Engineer: The target's N-terminal methionine sits among the light-chain loops of this antibody Fv. The target is a bacterial DUF2442 domain-containing protein.

Target sequence: MVEVNKAKYLGDYVINLSFNNGRSGNVNLEESLFNDKRAAFAVLRDKSEFSKFKVEHSTLVWGDEFELAAEYLFFLAFKDDPELQDQFKAWGYVA

Starting design: VH: EVQLVQSGAEVKKPGASVKVSCKASGFKLISLMMHWVRQRPGQGLEWIGWIIDFGDFQMFDPKFQGKARITVDASISTAYLELSRLRSDDTAVYYCSRRRFDYWGQGTLVTVSS VL: AVVMTQTPLSLPVTLGQPASISCKSSQSLVDSEGKNYLNWFQQRPGQSPKRLIYLASNSDSGVPDRFSGSGSGTDFTLKISRVEAEDLGVYYCWQSLQYPLTFGQGTKLEIK

The two are predicted to dock like this:
């Protein structure tokens, strides 16, 4: 299972993440937050609210109610890494 | 406050399908990981798979690939497990669980008999 | 897939005495930082499984101090220092390093 160890805000909707496999990478959540119209994401489109994330439960959490699964964050950080394409296929992220 | 409440017991014939529900309360089901696990009578636990309701991401143990389907309806805070082409050895209690198994549903007995 | 093997499969105990359950994995569960992705569930009769130990040796919230986990790599142990009646049930080791997630066969803790 993927775990987020550390997170650093880089501004806008970009966060640097360190994962339990020893890799670090940047995730840009702008597309994810703006393409999904569900009300839960509306608050996070405000950058001041977006920046209030914490690392809890081995992933990114906002307040008491919203989190993003670490496997999704790992995909966004490393989606172009050829070593991980078989894993992403198994997750249903790629065909 | 955090609860996972599953649908009631089911009795099915071989070859049928079943859909088990898992209703979440006390948290938002959007974008976190939900697992399904089964326990056959007198046997241990078997991981079926998980879903993340964000980008329709899911994974299954290979032995359930093509047999199990996991879906989420976030508008009613409910996850589903659907099993097709049921056999008598699919008789089990089916559990949902969230994240890293911190909360579990009460289980749903599915009985498959001719 | 990673095969998890528990011994014994049935463990008769006397209340107040210690108990020990072994779990072996077919592959190393340690990462480059020394974390061991081995976990334990407890399942009391008629109940859902419950988290007991995570990352080999960390107790979950509300777990009594008489439970302890140890081990590294491929060899892991769950110990109960003094068995109480509420400890009866089945204990599963499982690994969270690789998919598919895999479980040991379970060890049934029962009174002699």
């Amino acid at each position: 299972m993927v775990e987020v160890n550390k997170a650093k805000y880089l501004g806008d909707y970009v966060i640097n993440l360190s994962f339990n496999n020893g890799r670090s990478g940047n995730v840009n959540l702008e597309e994810s937050l703006f393409n999904d119209k569900r009300a839960a994401f509306a608050v996070l489109r405000d950058k001041s609210e977006f920046s209030k994330f914490k690392v809890e439960h081995s992933t990114l959490v906002w307040g008491d109610e919203f989190e993003l699964a670490a496997e999704y964050l790992f995909f966004l950080a490393f989606k172009d890494d050829p070593e991980l394409q078989d894993q992403f296929k198994a997750w249903g992220y790629v065909a | 406050e955090v609860q996972l409440v599953q649908s009631g017991a089911e009795v099915k014939k071989p070859g049928a399908s079943v859909k088990v529900s898992c209703k979440a309360s006390g948290f938002k089901l959007i974008s976190l990981m939900m697992h399904w696990v089964r326990q056959r009578p007198g046997q241990g636990l078997e991981w079926i798979g998980w879903i993340i309701d964000f980008g329709d991401f899911q994974m299954f143990d290979p032995k359930f690939q093509g047999k199990a389907r996991i879906t989420v309806d976030a508008s009613i805070s409910t996850a589903y497990l659907e099993l097709s082409r049921l056999r008598s050895d699919d008789t089990a209690v089916y559990y949902c669980s969230r994240r890293r198994f911190d909360y579990w549903g009460q289980g749903t007995l599915v009985t498959v008999s001719s | 897939a990673v095969v998890m093997t528990q011994t014994p499969l049935s463990l008769p105990v006397t209340l107040g005495q210690p108990a020990s359950i072994s779990c072996k994995s077919s592959q190393s569960l340690v990462d480059s930082e020394g974390k061991n992705y081995l976990n334990w569930f407890q399942q009391r009769p008629g109940q859902s499984p419950k988290r007991l130990i995570y990352l080999a040796s960390n107790s979950d919230s509300g777990v009594p101090d008489r439970f302890s986990g140890s081990g590294s790599g491929t060899d892991f142990t769950l110990k109960i220092s003094r068995v109480e009646a509420e400890d009866l049930g089945v204990y599963y080791c499982w690994q969270s390093l690789q998919y598919p997630l895999t479980f040991g066969q379970g060890t049934k803790l029962e009174i002699k």

How should I read the results?

Analyst: Every structure is modelled, and every binding outcome is a prediction drawn from those models, with nothing measured. Numbering is sequential along each chain, and residues without a heavy-chain or light-chain label are the target's.

Engineer: What does heavy-chain W50V do? The tryptophan in CDR-H2 rests against Glu71.

Analyst: Predicted binding is reduced. Valine makes no lasting contact, and heavy-chain Met33 also leaves Glu71. The short side chain probably cannot fill the space beside this target helix.

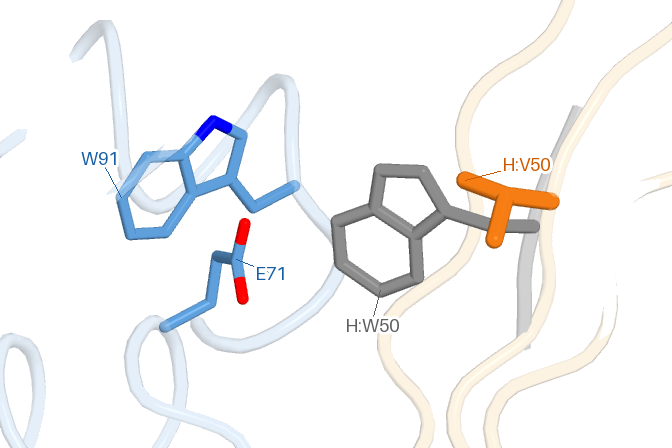
Heavy-chain W50V near Glu71 and Trp91, with the old side chain gray, the new one orange and target residues blue. Each close-up shows one of several predicted models, with close polar atoms joined by dashes; a bond that most other predictions lack is treated as absent in the text.

Engineer: And heavy-chain K28F + light-chain Y99N? The CDR-H1 lysine forms a salt bridge with Glu65. The CDR-L3 tyrosine lies against Met1 and Trp91 and hydrogen-bonds to Glu71.

Analyst: The pair is predicted to weaken binding. Phenylalanine meets Ala40, Glu65 and Phe66 and adds a backbone hydrogen bond, while asparagine only grazes Trp91. Losing the salt bridge or the tyrosine's contacts could outweigh those gains.

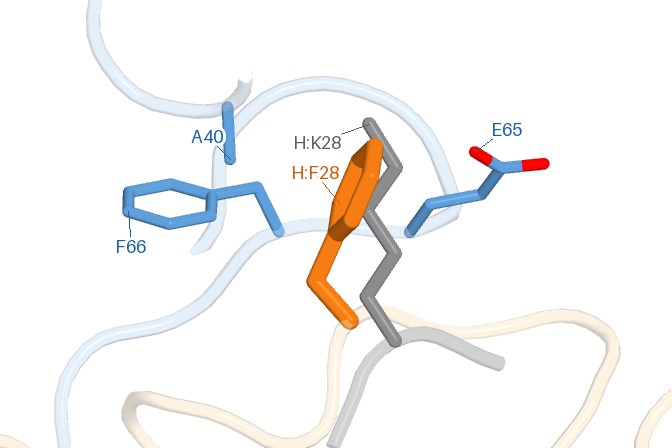
Heavy-chain K28F beside Ala40, Glu65 and Phe66.

Engineer: Heavy-chain Phe54, in CDR-H2, touches Ser32, Asp36, Phe41, Leu68 and Tyr72. What about F54W?

Analyst: Predicted binding is essentially unchanged. Tryptophan keeps those partners except Asp36, so this largely hydrophobic patch seems to accept a larger ring without rewarding it.

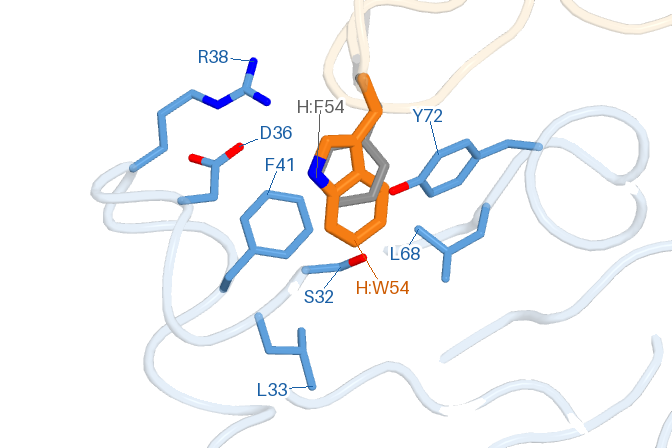
Heavy-chain F54W among Ser32, Asp36, Phe41, Leu68 and Tyr72.

Engineer: In CDR-H1, heavy-chain Ile30 leans on Arg38 and Phe41, and heavy-chain Leu32 on Glu67. How does I30G + L32I fare?

Analyst: Predicted binding stays about level. Glycine loses contact, but the new isoleucine still meets Glu67, and heavy-chain Ser31 now reaches Phe41, perhaps compensating.

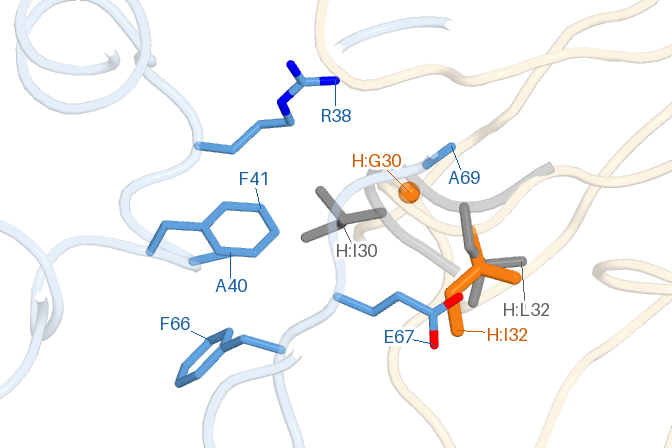
Heavy-chain I30G + L32I near Arg38, Phe41 and Glu67.

Engineer: Light-chain Tyr37, in CDR-L1, touches Glu3 and hydrogen-bonds to Asn20. What happens with Y37K?

Analyst: This design is expected to bind about as well as the running best. Lysine forms a salt bridge with Glu3, while its loop neighbours settle against Asn20 and Asn21. It looks like an even exchange of polar contacts.

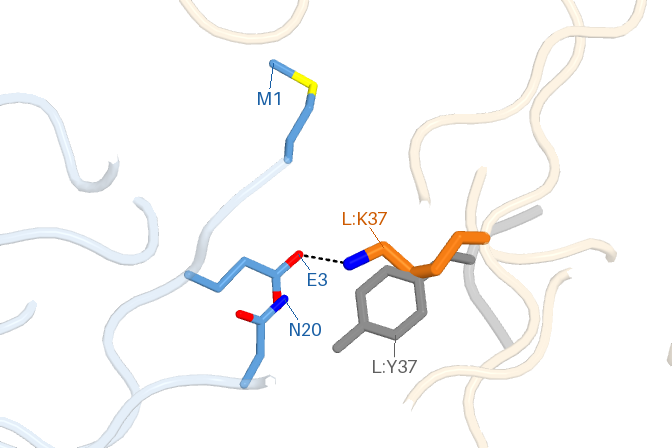
Light-chain Y37K with Met1, Glu3 and Asn20.

Engineer: What about light-chain D31R + Y99V? The CDR-L1 aspartate brushes Asn20, and the tyrosine again has Met1, Glu71 and Trp91.

Analyst: It is expected to be a weaker binder. Arginine makes only glancing contacts, valine keeps just Trp91, and heavy-chain Arg100 loses its salt bridge with Glu3. Both designs replacing this tyrosine give up its hold on Met1 and Glu71, which suggests it matters, though neither isolates it.

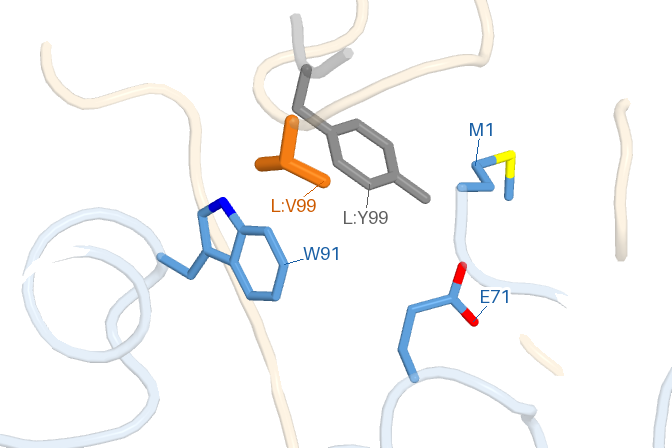
Light-chain Y99V near Met1, Glu71 and Trp91.

Engineer: And heavy-chain F54L + light-chain K35R? The phenylalanine occupies the patch around Phe41 and Tyr72, and the CDR-L1 lysine hydrogen-bonds to Asn5.

Analyst: Predicted binding is improved, and this becomes the running best. Leucine touches just Phe41 and Tyr72, and arginine skims Asn5 and Asn20. These sparser contacts do not explain the gain, and neither substitution can be credited alone.

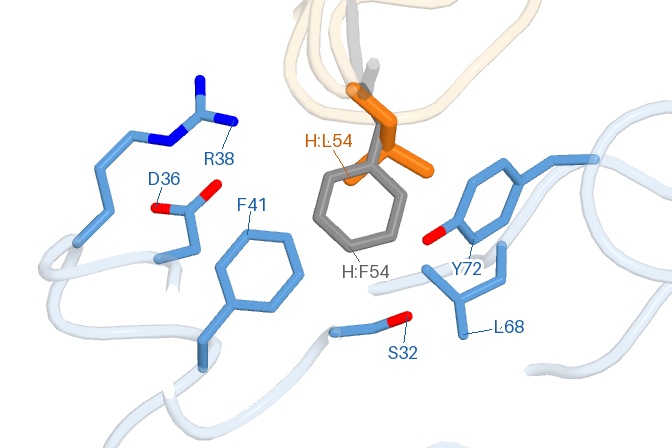
Heavy-chain F54L with Phe41, Leu68 and Tyr72.

Engineer: In CDR-H3, heavy-chain Arg99 touches His57 and pairs with Glu67. Heavy-chain Arg100 lies along Met1 and Glu3 and hydrogen-bonds to the Val2 backbone. What does R99Y + R100F do?

Analyst: Predicted binding is sharply reduced. Tyrosine touches Met1 and hydrogen-bonds to Val2 and Glu71, while phenylalanine meets Met1, Glu3 and Ser58. Both rings find partners, but removing positive charge from a loop facing glutamates is probably costly.

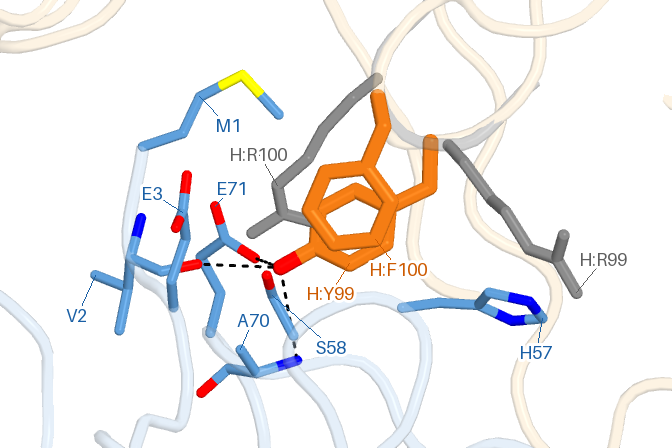
Heavy-chain R99Y + R100F among Met1, Val2, Glu3, His57, Ser58 and Glu71.

Engineer: How about light-chain S32G + Y37Q? The CDR-L1 serine grazes Asn21 and Gly22, and the tyrosine hydrogen-bonds to Asn20.

Analyst: Together they are predicted to strengthen binding, and both are carried forward. Glutamine hydrogen-bonds to Glu3, while the glycine and light-chain Glu33 form backbone hydrogen bonds with Asn20. Glycine's flexibility may let the loop settle closer, but the two effects are not separated.

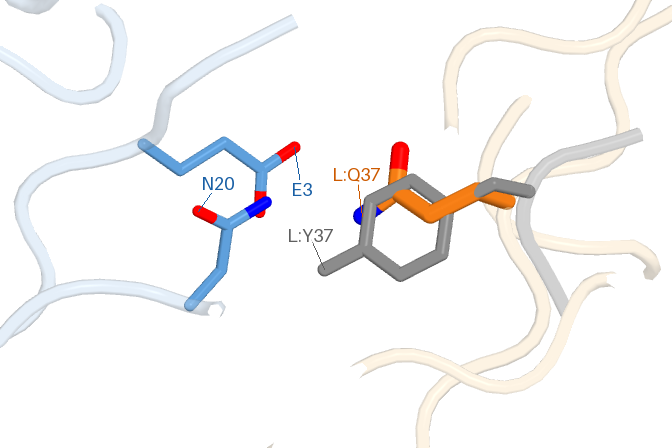
Light-chain Y37Q beside Glu3 and Asn20.

Engineer: Heavy-chain Arg100 now lies against Met1 and forms a salt bridge with Glu3. What about R100S alone?

Analyst: This is expected to be a much weaker binder. Serine has no stable contact, and heavy-chain Arg99 loses packing against His57 and Glu67. Arginine's reach and charge likely anchor the target's N-terminus, consistent with the earlier design carrying phenylalanine here.

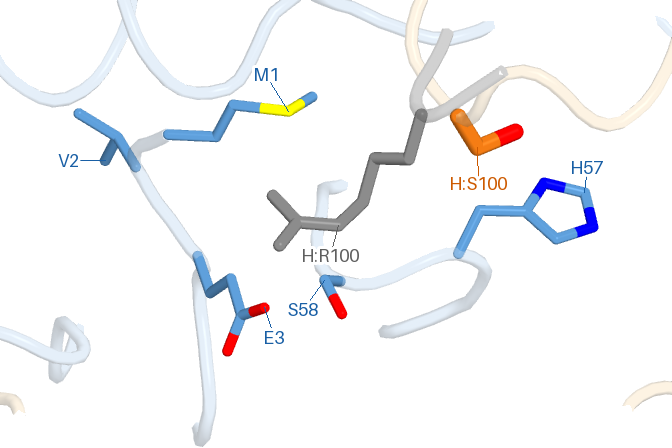
Heavy-chain R100S near Met1, Val2 and Glu3.

Engineer: And heavy-chain R99G? That arginine hydrogen-bonds to His57 and forms a salt bridge with Glu67.

Analyst: Predicted binding is roughly unchanged. Glycine merely brushes Met1, but heavy-chain Trp50, Phe57 and Gln58 pick up contacts with Trp91, possibly offsetting the loss. A salt bridge in a model can be dispensable. The running best keeps the arginine.

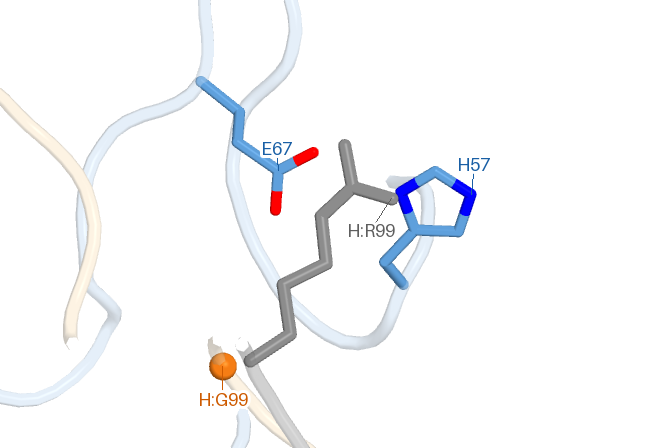
Heavy-chain R99G with His57 and Glu67.

Engineer: What does heavy-chain M33K + R99F give? The CDR-H1 methionine rests against Glu71, and the arginine holds His57 and Glu67.

Analyst: The pair is predicted to weaken binding greatly. Lysine touches Ala69 and pairs with Glu71, and phenylalanine meets Glu67, but heavy-chain Ser31 loses its hydrogen bonds to the Glu67 and Ala69 backbone. Since glycine is tolerated at heavy-chain position 99, the lost charge alone seems an unlikely cause. The lysine or the ring may displace CDR-H1.

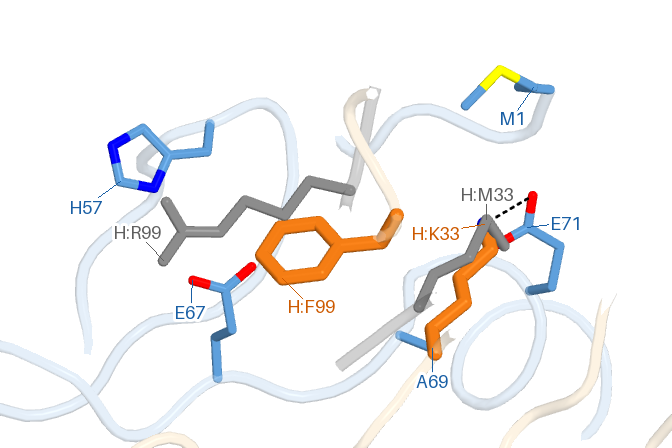
Heavy-chain M33K + R99F near His57, Glu67, Ala69 and Glu71.

Engineer: Heavy-chain Phe57, in CDR-H2, sits against Tyr72, Phe75 and Tyr93. How does F57L fare?

Analyst: Predicted binding is improved, making this the running best. Leucine keeps Tyr72 and Phe75 and exchanges Tyr93 for Trp91. Heavy-chain Trp50 also reaches Trp91, and heavy-chain Ile52 reaches Glu71. A smaller, flexible hydrophobe probably nests better among these aromatic rings.

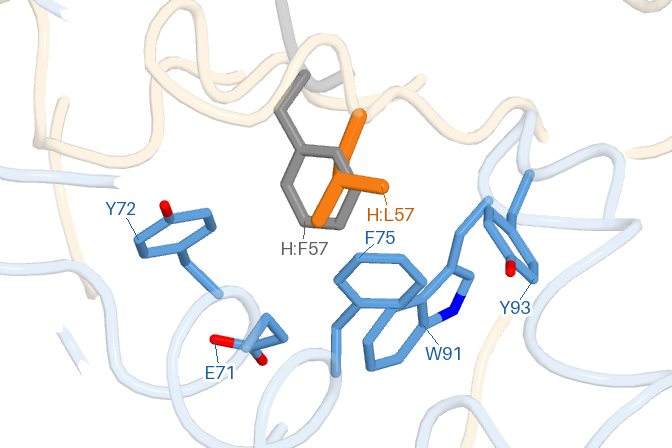
Heavy-chain F57L among Tyr72, Phe75, Trp91 and Tyr93.

Engineer: And heavy-chain G55A + R99Q? The CDR-H2 glycine lightly touches Tyr72, and the arginine still engages His57 and Glu67.

Analyst: This design is expected to be a weaker binder. Glutamine hydrogen-bonds to Glu67, and heavy-chain Arg98 takes over the salt bridge. Alanine presses against Tyr72, which heavy-chain Leu57 now loses. The added methyl may crowd the loop, though the glutamine could contribute.

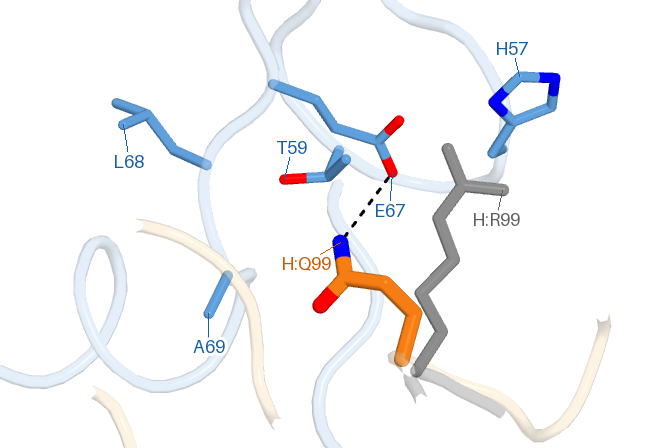
Heavy-chain R99Q near His57 and Glu67.

Engineer: What about heavy-chain L32I + light-chain G32D? The leucine touches Glu67, and the glycine has its backbone hydrogen bond with Asn20.

Analyst: Predicted binding hardly moves. Isoleucine keeps Glu67 and aspartate touches Asn21, while CDR-L1 loses its backbone bonds to Asn20. Those bonds therefore seem optional, which cautions against crediting them with the earlier gain.

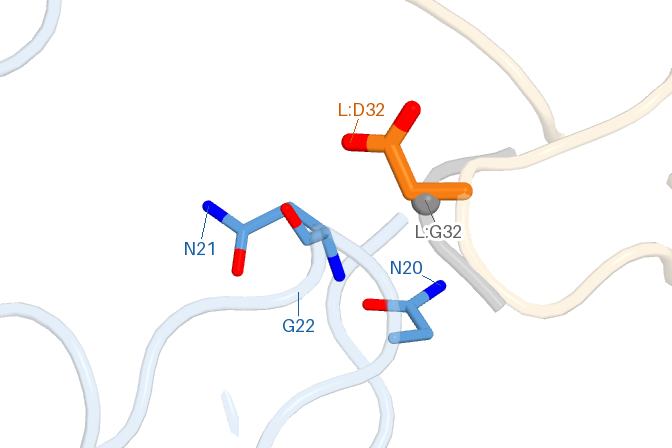
Light-chain G32D beside Asn20, Asn21 and Gly22.

Engineer: And heavy-chain D56N + light-chain Q37R? The CDR-H2 aspartate grazes Trp91, and the glutamine hydrogen-bonds to Glu3.

Analyst: Predicted binding is reduced. Asparagine still only grazes Trp91, while arginine forms a salt bridge with Glu3. The contacts offer no clear cause, but as with lysine at this light-chain position, pairing with Glu3 comes with no predicted gain.

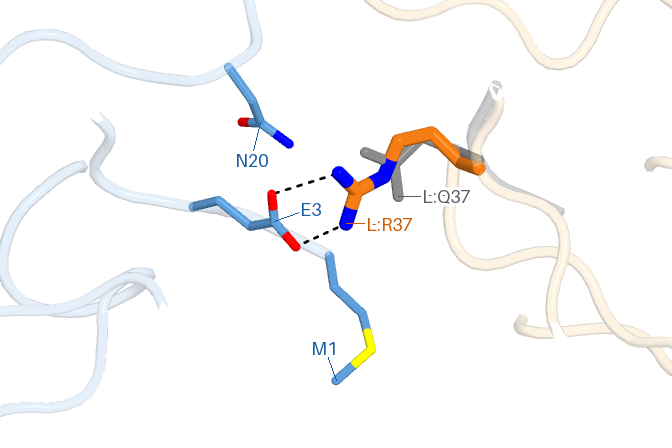
Light-chain Q37R with Met1, Glu3 and Asn20.

Engineer: What does heavy-chain D53G + L57I do? The CDR-H2 aspartate forms a salt bridge with Arg38, and the leucine nestles against Tyr72, Phe75 and Trp91.

Analyst: It is predicted to weaken binding severely. Glycine scarcely reaches Arg38, isoleucine touches only Tyr93, and heavy-chain Ile52 leaves Glu71. The lost charge pair, isoleucine's branching near the backbone, or both could be responsible.

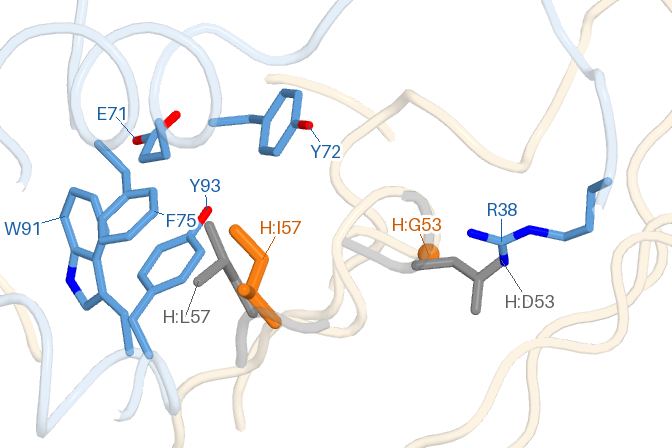
Heavy-chain D53G + L57I near Arg38, Tyr72, Phe75, Trp91 and Tyr93.

Engineer: Which design is best overall?

Analyst: The one carrying heavy-chain F54L + F57L and light-chain S32G + K35R + Y37Q. Its modelled interface is confident, and it is expected to be a much stronger binder than the start.

Final design: VH: EVQLVQSGAEVKKPGASVKVSCKASGFKLISLMMHWVRQRPGQGLEWIGWIIDLGDLQMFDPKFQGKARITVDASISTAYLELSRLRSDDTAVYYCSRRRFDYWGQGTLVTVSS VL: AVVMTQTPLSLPVTLGQPASISCKSSQSLVDGEGRNQLNWFQQRPGQSPKRLIYLASNSDSGVPDRFSGSGSGTDFTLKISRVEAEDLGVYYCWQSLQYPLTFGQGTKLEIK

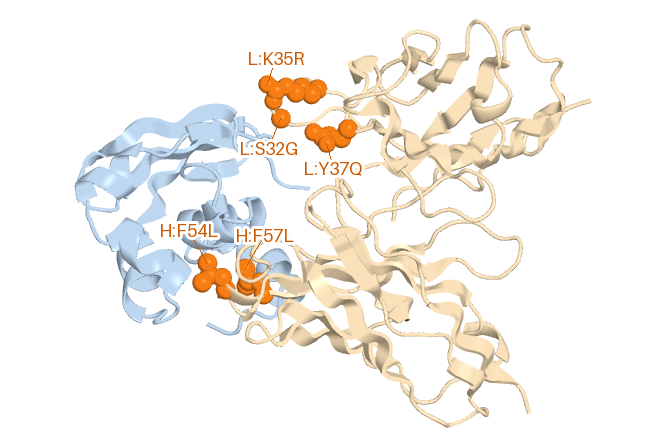
The final complex, with the target pale blue, the binder pale orange and side chains that differ from the start as orange spheres.

Engineer: So what does this target want from a binder?

Analyst: The predictions favor a long, positive side chain at heavy-chain 100, against Met1 and Glu3, a large aromatic at heavy-chain 50, beside Glu71, and leucine at heavy-chain 57, among Tyr72, Phe75 and Trp91. Single substitutions support each of these.

Combined substitutions suggest, less firmly, keeping light-chain Tyr99 against Met1 and Glu71, heavy-chain Asp53 paired with Arg38, and heavy-chain Ser31 bonded to the target backbone. They also favor leucine at heavy-chain 54 and glutamine at light-chain 37. Light-chain Trp94, Ser96 and Leu101 surround Met1, but remain untested.

The predictions argue against shrinking heavy-chain Trp50 or Arg100 and, more tentatively, against rings at heavy-chain 99 or added bulk at heavy-chain 55. They also discourage adding positive charge simply because a glutamate is near, since no design introducing a side chain that pairs with Glu3 or Glu71 improves predicted binding.